# Exploring a nanobody against a putative adenylyltransferase

The target is a putative adenylyltransferase from Effusibacillus consociatus.

Target sequence: MSVQNNRQSFLGESLDDVLENCLIGIVGLGGGGSQIVQQLAHIGFKHYVLYDYDEIEDTNLNRLVGATKLDVELRLSKMIIAVRLIRGLVPDAVITKVNRRWQEEPDYLKPCDIIFGCLDGYQNRAELEAYTRRSLIPYIDIGMDVKKVDNEPPRMSGQVMQAFRGFPV

Starting nanobody, numbered sequentially along the chain: QVQLVESGGGLVQPGGRLRLSCAASGFTSSIHFAQWYRQSPGTERELVAAIWFPPSPTDYGDSVKGRFTISRDNAKTTVYLEMNSLKPEDTATYYCSAKAGSRFYWGRGTQVTVSS

Predicted structure:
């Protein structure tokens, strides 16, 4: 899908400008992370930094958006599945893939305009939140706000749009 | 005005070498990273290489690993792409991109053509 950049907007920003310029960090591509990736790609965001180093397992199939039984048989990484999901919705997406723990390579997060934290474990989530606070990067922790209700996805798209309304260009 | 200007493209034989340069000028915010992309008509943009400021880790697309090297000067005003062992499938327009502040900036591109 081609998105026109309205550079003559009097306010200096349009939805197209936000979609073309916003860099979204997603730390963890499990159940919450895969749902957020799908929603953001459906909205049309173009630029992603993804962190995950795990392979898909049978226990992921019912929670990982876009995953198939064949993916498990092939032992594909969760990263491959997430990239496939994004590219299916935004073929020209620009995706930085970090197949390491975020603590090992945190500098890929620094330029992000917003970071979604989708990690397991209180300590990992607390460390990421502290890092984003020190770096003054808007942060949304999916593990704290996501509830596993029977077959209902998290509702994050409105939160993402509200978070970007206050960003200077 | 932030400007990214690519240079160094041209016609080269298979197995040849080229060095692309991306000169950054007018930046008022710190550059977080720079990237080289390439695109042939009718295809999607492909990430070729990326370099982060600082520390300066690098990353490469699978099709160019071991043949291409991204680097930058100490003044952080120019980013380079050293291209070795060029193949006909490397033919494309090469774009420099950088994220500074909250925006991505793009150059106009430089053509690389690999043919005998």
């Amino acid at each position: 899908m081609s998105v026109q950049n309205n550079r003559q907007s009097f306010l200096g920003e349009s939805l197209d400008d936000v979609l073309e310029n916003c860099l979204i960090g997603i730390v963890g591509l499990g159940g919450g992370g895969s749902q957020i990736v799908q929603q953001l790609a459906h909205i049309g965001f173009k630029h992603y930094v993804l962190y995950d180093y795990d392979e898909i397992e049978d226990t992921n199939l019912n929670r990982l958006v876009g995953a198939t039984k064949l993916d498990v048989e092939l032992r594909l990484s969760k990263m491959i599945i997430a990239v496939r999901l994004i590219r299916g919705l935004v073929p020209d997406a620009v995706i930085t893939k970090v197949n390491r723990r975020w603590q090992e390579e945190p500098d890929y997060l620094k330029p992000c305009d917003i970071i979604f934290g989708c990690l397991d474990g209180y300590q990992n989530r607390a460390e990421l939140e502290a890092y984003t606070r020190r770096s003054l990067i808007p942060y949304i922790d999916i593990g704290m706000d996501v509830k596993k209700v029977d077959n209902e996805p998290p509702r994050m798209s409105g939160q993402v749009m509200q978070a970007f309304r206050g960003f200077p260009v | 005005q932030v400007q990214l200007v690519e240079s160094g493209g041209g016609l080269v034989q298979p197995g040849g070498r080229l060095r692309l340069s991306c000169a950054a000028s007018g930046f008022t915010s710190s550059i977080h990273f720079a990237q080289w992309y390439r695109q042939s008509p009718g295809t999607e943009r492909e990430l070729v290489a990326a370099i982060w400021f600082p520390p300066s880790p690098t990353d490469y697309g699978d099709s160019v690993k071991g043949r291409f090297t991204i680097s930058r000067d100490n003044a952080k005003t120019t980013v380079y792409l050293e291209m070795n062992s060029l193949k006909p499938e490397d033919t494309a327009t090469y774009y420099c991109s950088a994220k500074a502040g909250s925006r991505f900036y793009w150059g106009r591109g430089t053509q690389v053509t690999v043919s005998s």

Every structure and outcome here is a computed prediction, and none comes from measurement.

## 1. W52→Y and S102→G

What do W52→Y and S102→G do, when W52 rests on target T96, Y108 and P111, and S102 grazes target N21, D113 and P168?

They bring a large predicted loss, so the starting design remains the current lead. The variant has no reliable pose to explain why.

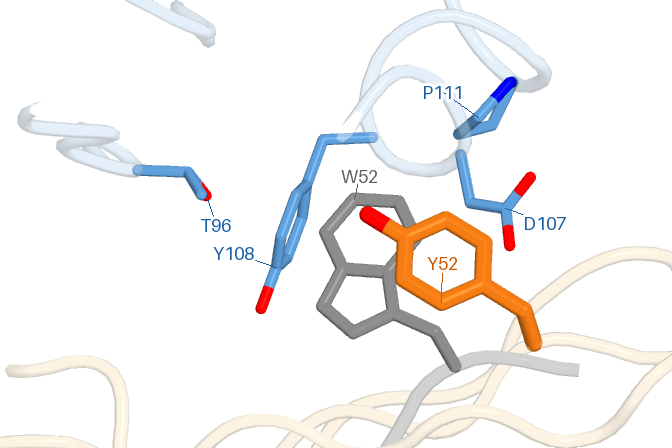
W52→Y near target T96, Y108 and P111, with the old side chain gray, the new one orange and target residues blue. Dashes in these pictures mark polar contacts in a single prediction; a bond that most other predictions lack is treated as absent in the text.

## 2. S56→G and S102→R

How about S56→G with S102→R, where S56 has no steady partner and S102 only brushes the target?

This predicted gain becomes the current lead. R102 forms a salt bridge with target D113 and lies against P168, while G56 skims target Y108. The pose shifts, bringing binder F33 and Q35 onto target H47. The charge pair plausibly helps, though neither mutation is tested alone.

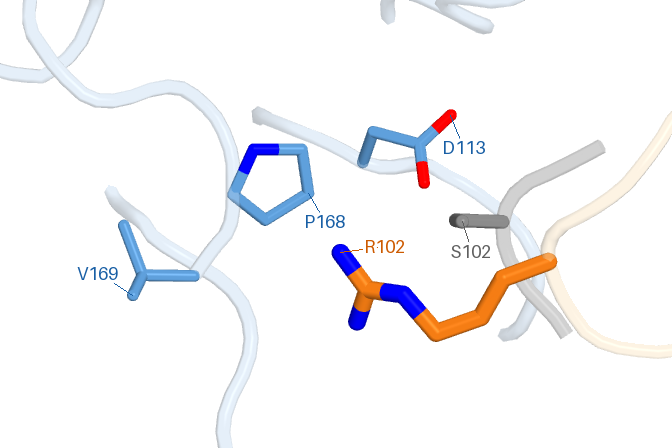
S102→R with target D113, P168 and V169.

## 3. P57→L

Binder P57, in CDR2, sits against target T96 and Y108, so what follows from P57→L?

A predicted loss follows, and proline stays. Leucine keeps only the Y108 contact, and binder F33 and Q35 lose target H47. In this version of the loop, proline's rigidity may help position the binder.

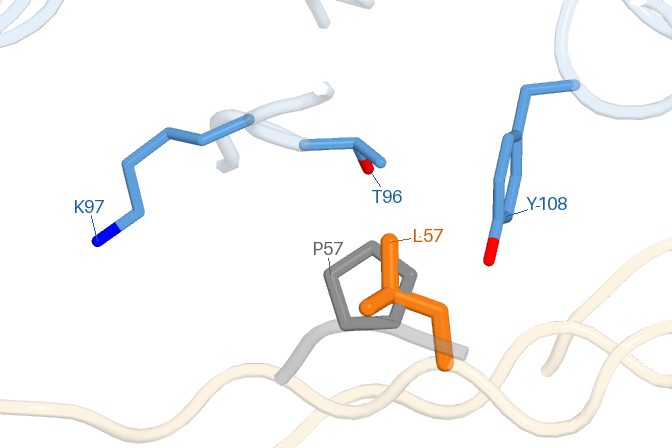
P57→L with target T96, K97 and Y108.

## 4. R102→L and F104→R

In CDR3, R102 engages target D113 and P168, and F104 covers target N21 and H47. How do R102→L and F104→R fare?

The predicted loss is large, and both are dropped. No dependable pose emerges. Removing a salt bridge and an aromatic contact together is a likely cause.

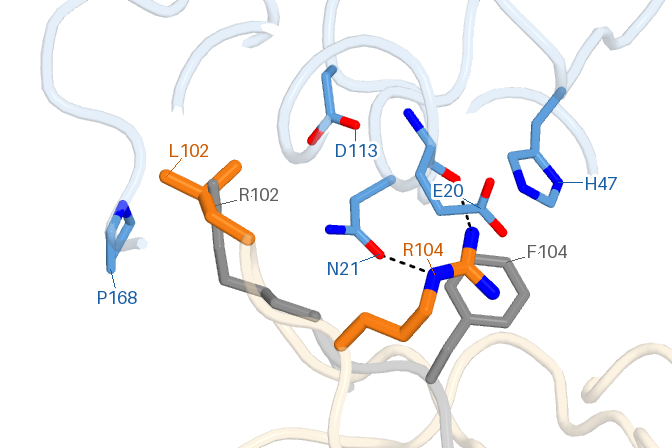
R102→L and F104→R with target N21, H47, D113 and P168.

## 5. P55→G

What does P55→G do where the binder's backbone hydrogen-bonds to target Y108?

It gives a predicted loss and is set aside. G55 has no steady contact, binder F33 and Q35 leave target H47, and binder R45 loses its salt bridge to target D92. Added flexibility may unsettle the loop in this setting.

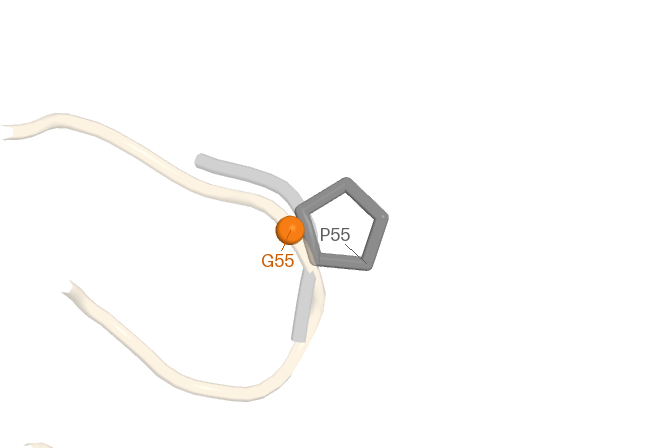
P55→G, with no target residue near enough to draw.

## 6. W52→M

Binder W52 hydrogen-bonds to target T96 and presses against T96, Y108 and P111. What comes of W52→M?

A predicted gain makes this the current lead. Methionine touches the same residues without the hydrogen bond. Binder F33 trades target L23 for V94, binder Y37 also reaches V94, and binder F104 gains a backbone hydrogen bond to target N21. A slimmer, flexible hydrophobic chain may let its neighbours settle.

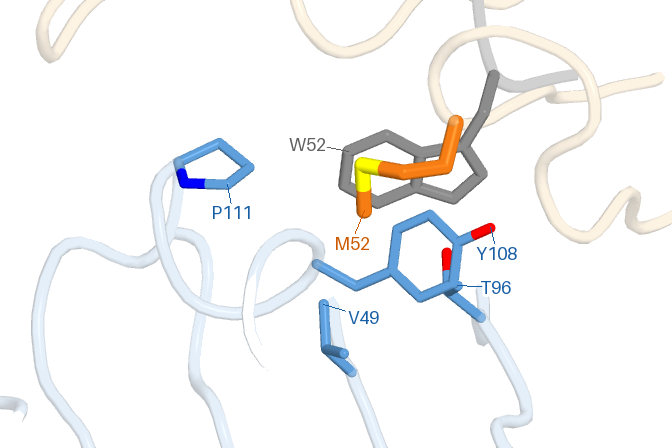
W52→M with target V49, T96, Y108 and P111.

## 7. F33→L and P55→G

With binder F33 against target H47 and V94, and binder P55 now just grazing target Y108, how do F33→L and P55→G work out?

Both are carried forward on a predicted gain. L33 keeps V94 but not H47, and G55 still grazes Y108. Binder Y37 loses target V94 and binder M52 loses target P111, so the contacts do not explain the gain. Glycine may cost less now that position 55 has no hydrogen bond to lose.

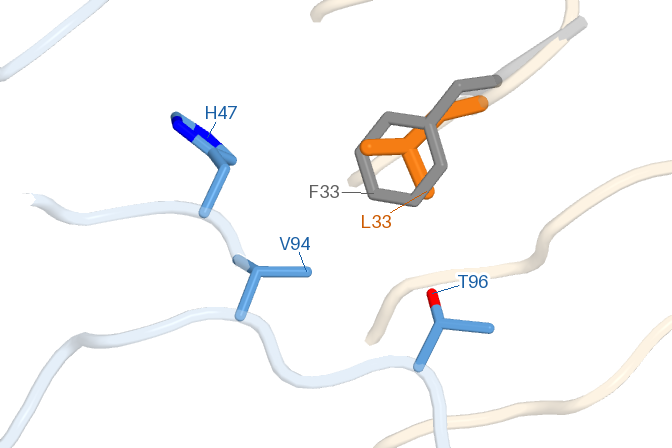
F33→L with target H47, V94 and T96.

## 8. F53→V and F104→N

Binder F53 brushes target Y108, while binder F104 lies on target N21 and H47, its backbone bonded to N21. What about F53→V with F104→N?

The pair is discarded after a large predicted loss. V53 settles against Y108, but N104 loses H47 and the backbone bond, and binder Y37 and L47 lose contacts with target D92. The missing ring at 104 is a plausible cause, though not isolated.

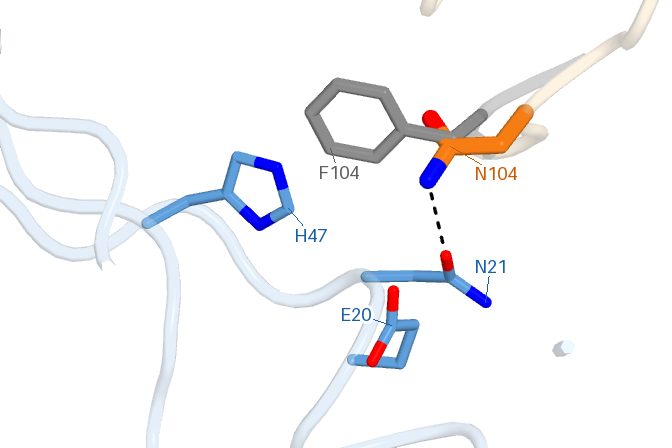
F104→N with target E20, N21 and H47.

## 9. L33→M

How does the design respond to L33→M, where the CDR1 leucine touches target V94?

The prediction is essentially unchanged, and leucine stays. Methionine leans on target L23 instead, apparently swapping one hydrophobic contact for a comparable one.

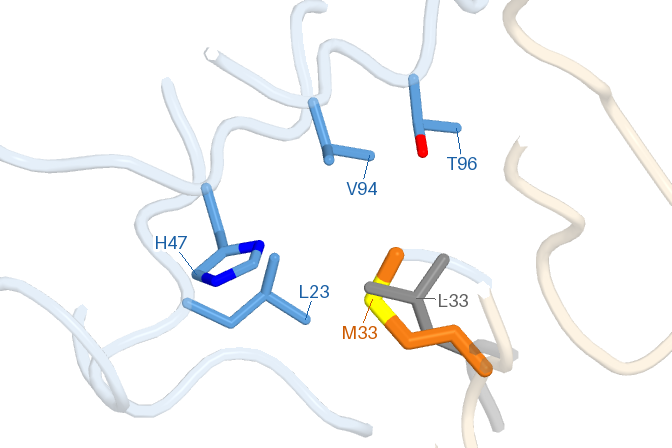
L33→M with target L23, H47, V94 and T96.

## 10. K99→P and R103→N

Binder K99 pairs with target D113, touches L23 and hydrogen-bonds to the backbone of N21, which binder R103 skims. What results from K99→P and R103→N?

The result is a predicted loss, and neither is kept. P99 has no steady partner and N103 only grazes target E13 and N21. New contacts, including binder R102 with target F164, probably cannot replace the lysine's.

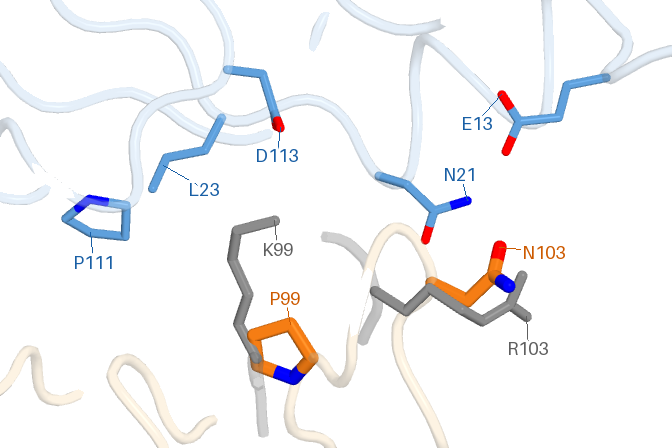
K99→P and R103→N with target E13, N21, L23 and D113.

## 11. P54→K, D59→L and F104→N

Binder P54 makes a backbone hydrogen bond to target Y108. Binder D59 forms salt bridges with target R87 and K97 and bonds to the I95 backbone, while binder F104 holds target N21 and H47. What if P54→K, D59→L and F104→N come together?

A large predicted loss leaves the current lead in place. Without a reliable pose the cause is uncertain, but losing both the aspartate's charge and the phenylalanine's ring could account for it.

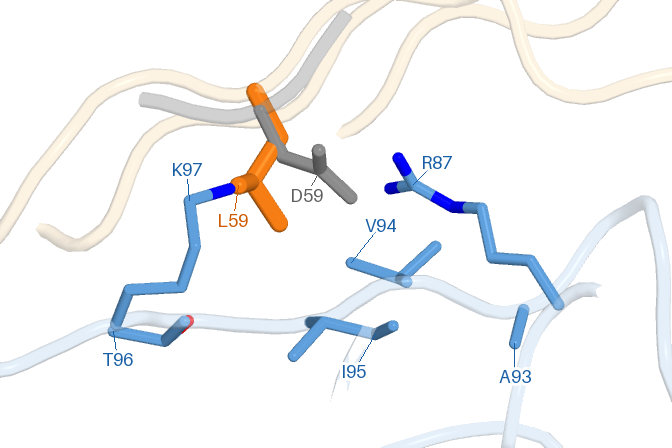
D59→L, with the variant laid onto the earlier design's pose, near target R87, I95 and K97.

## 12. H32→F, L33→Q and P54→S

Binder H32, L33 and P54 meet target P111, V94 and Y108 respectively. Where do H32→F, L33→Q and P54→S leave the design?

It stays about level in the prediction, and none is adopted. F32 keeps P111, while Q33 and S54 make only glancing contacts. Binder G55 gains a backbone bond to Y108, perhaps helping to offset hydrogen bonds lost by binder Q35 and Y37.

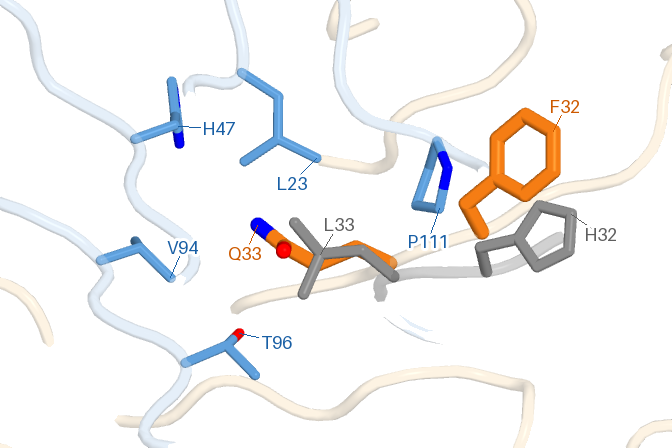
H32→F and L33→Q with target L23, H47, V94 and P111.

## 13. F53→I, P54→K and P57→L

Binder F53 grazes target Y108, P54 bonds to it through the backbone, and P57 rests on it and target T96. What is the effect of F53→I, P54→K and P57→L?

The variant becomes the current lead with a predicted gain. I53 has no steady contact, but K54 forms a salt bridge with target D107, and L57 spans target T96, V98 and Y108. Binder G55 takes up the backbone bond to Y108, and binder A50 reaches target V94. Since P57→L alone gives a predicted loss in variant 3, its value seems to depend on its surroundings.

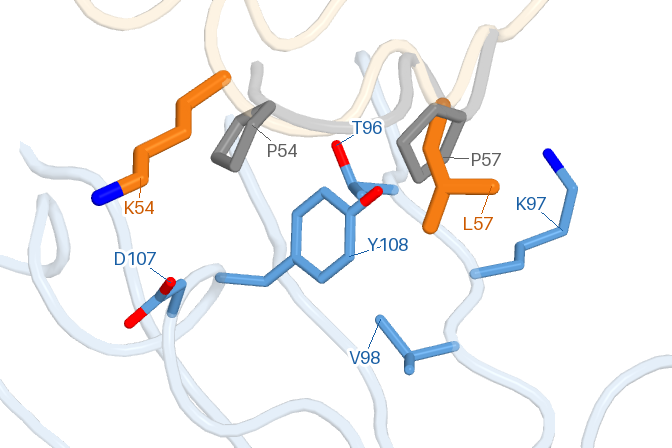
P54→K and P57→L with target T96, V98, D107 and Y108.

## 14. L33→R and L57→Y

What happens with L33→R and L57→Y, when L33 touches target V94 and L57 covers target T96, V98 and Y108?

There is a predicted loss, so both leucines stay. R33 hydrogen-bonds to target T96 and the V94 backbone, and Y57 to the backbone of target I95 and K97. However, binder Q35 and Y37 lose their bonds to target H47 and D92. The bulkier, more polar chains may displace established contacts and pay a price for shedding water.

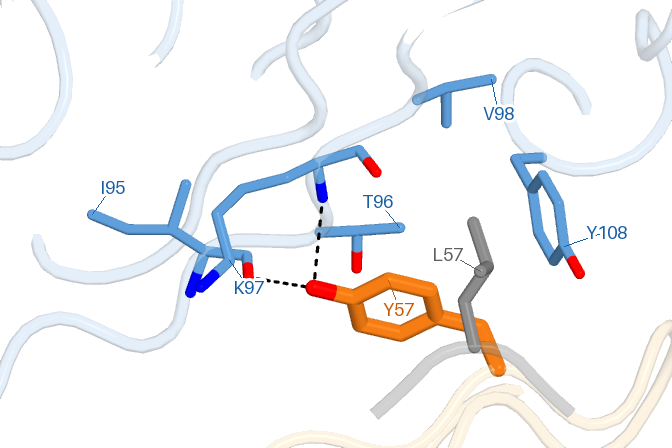
L57→Y with target I95, T96, K97, V98 and Y108.

## 15. G55→Q, L57→V and K99→P

Binder G55 bonds to target Y108, L57 spans target T96, V98 and Y108, and K99 engages target N21, L23 and D113. How do G55→Q, L57→V and K99→P turn out?

They produce a large predicted loss and are not kept. Q55 and V57 touch only Y108, the backbone bond is gone, and P99 has no steady contact. Weakening CDR2 and CDR3 together probably explains the size of the loss.

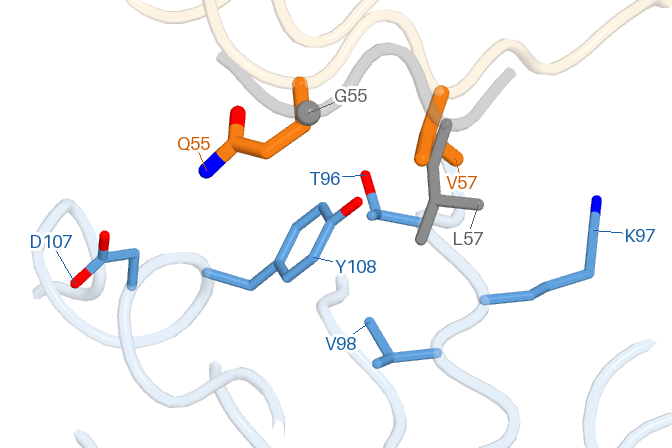
G55→Q and L57→V with target T96, V98 and Y108.

## The resulting design

Variant 13 is the best overall, a large predicted gain over the start, with a confidently modelled interface. It carries F33→L, W52→M, F53→I, P54→K, P55→G, S56→G, P57→L and S102→R.

Final sequence: QVQLVESGGGLVQPGGRLRLSCAASGFTSSIHLAQWYRQSPGTERELVAAIMIKGGLTDYGDSVKGRFTISRDNAKTTVYLEMNSLKPEDTATYYCSAKAGRRFYWGRGTQVTVSS

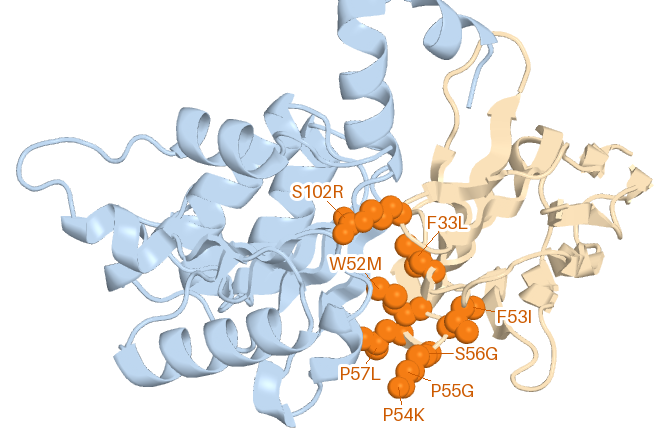
The final complex, with the target pale blue, the binder pale orange and side chains that differ from the start as orange spheres.

## What does this target want from a binder?

The predictions favor medium-sized hydrophobic side chains over target V94, T96, V98, Y108 and P111: leucine or methionine at binder position 33, methionine at 52 and, in the remodelled loop, leucine at 57. Around them they favor complementary charges, with binder K54 facing target D107, D59 facing target R87 and K97, K99 facing target D113, and R45 facing target E20 and D92. Binder F104 supplies a ring against target N21 and H47, binder R102 lies along target F167 and P168, and binder Q35 and Y37 hydrogen-bond to target H47 and D92.

The predictions disfavor variants with proline at binder position 99, a polar replacement at 104, leucine at 59, or bulky polar residues at both 33 and 57, although all these appear only in combinations. Extra hydrogen bonds are no guarantee of a predicted gain when they come at the expense of existing ones.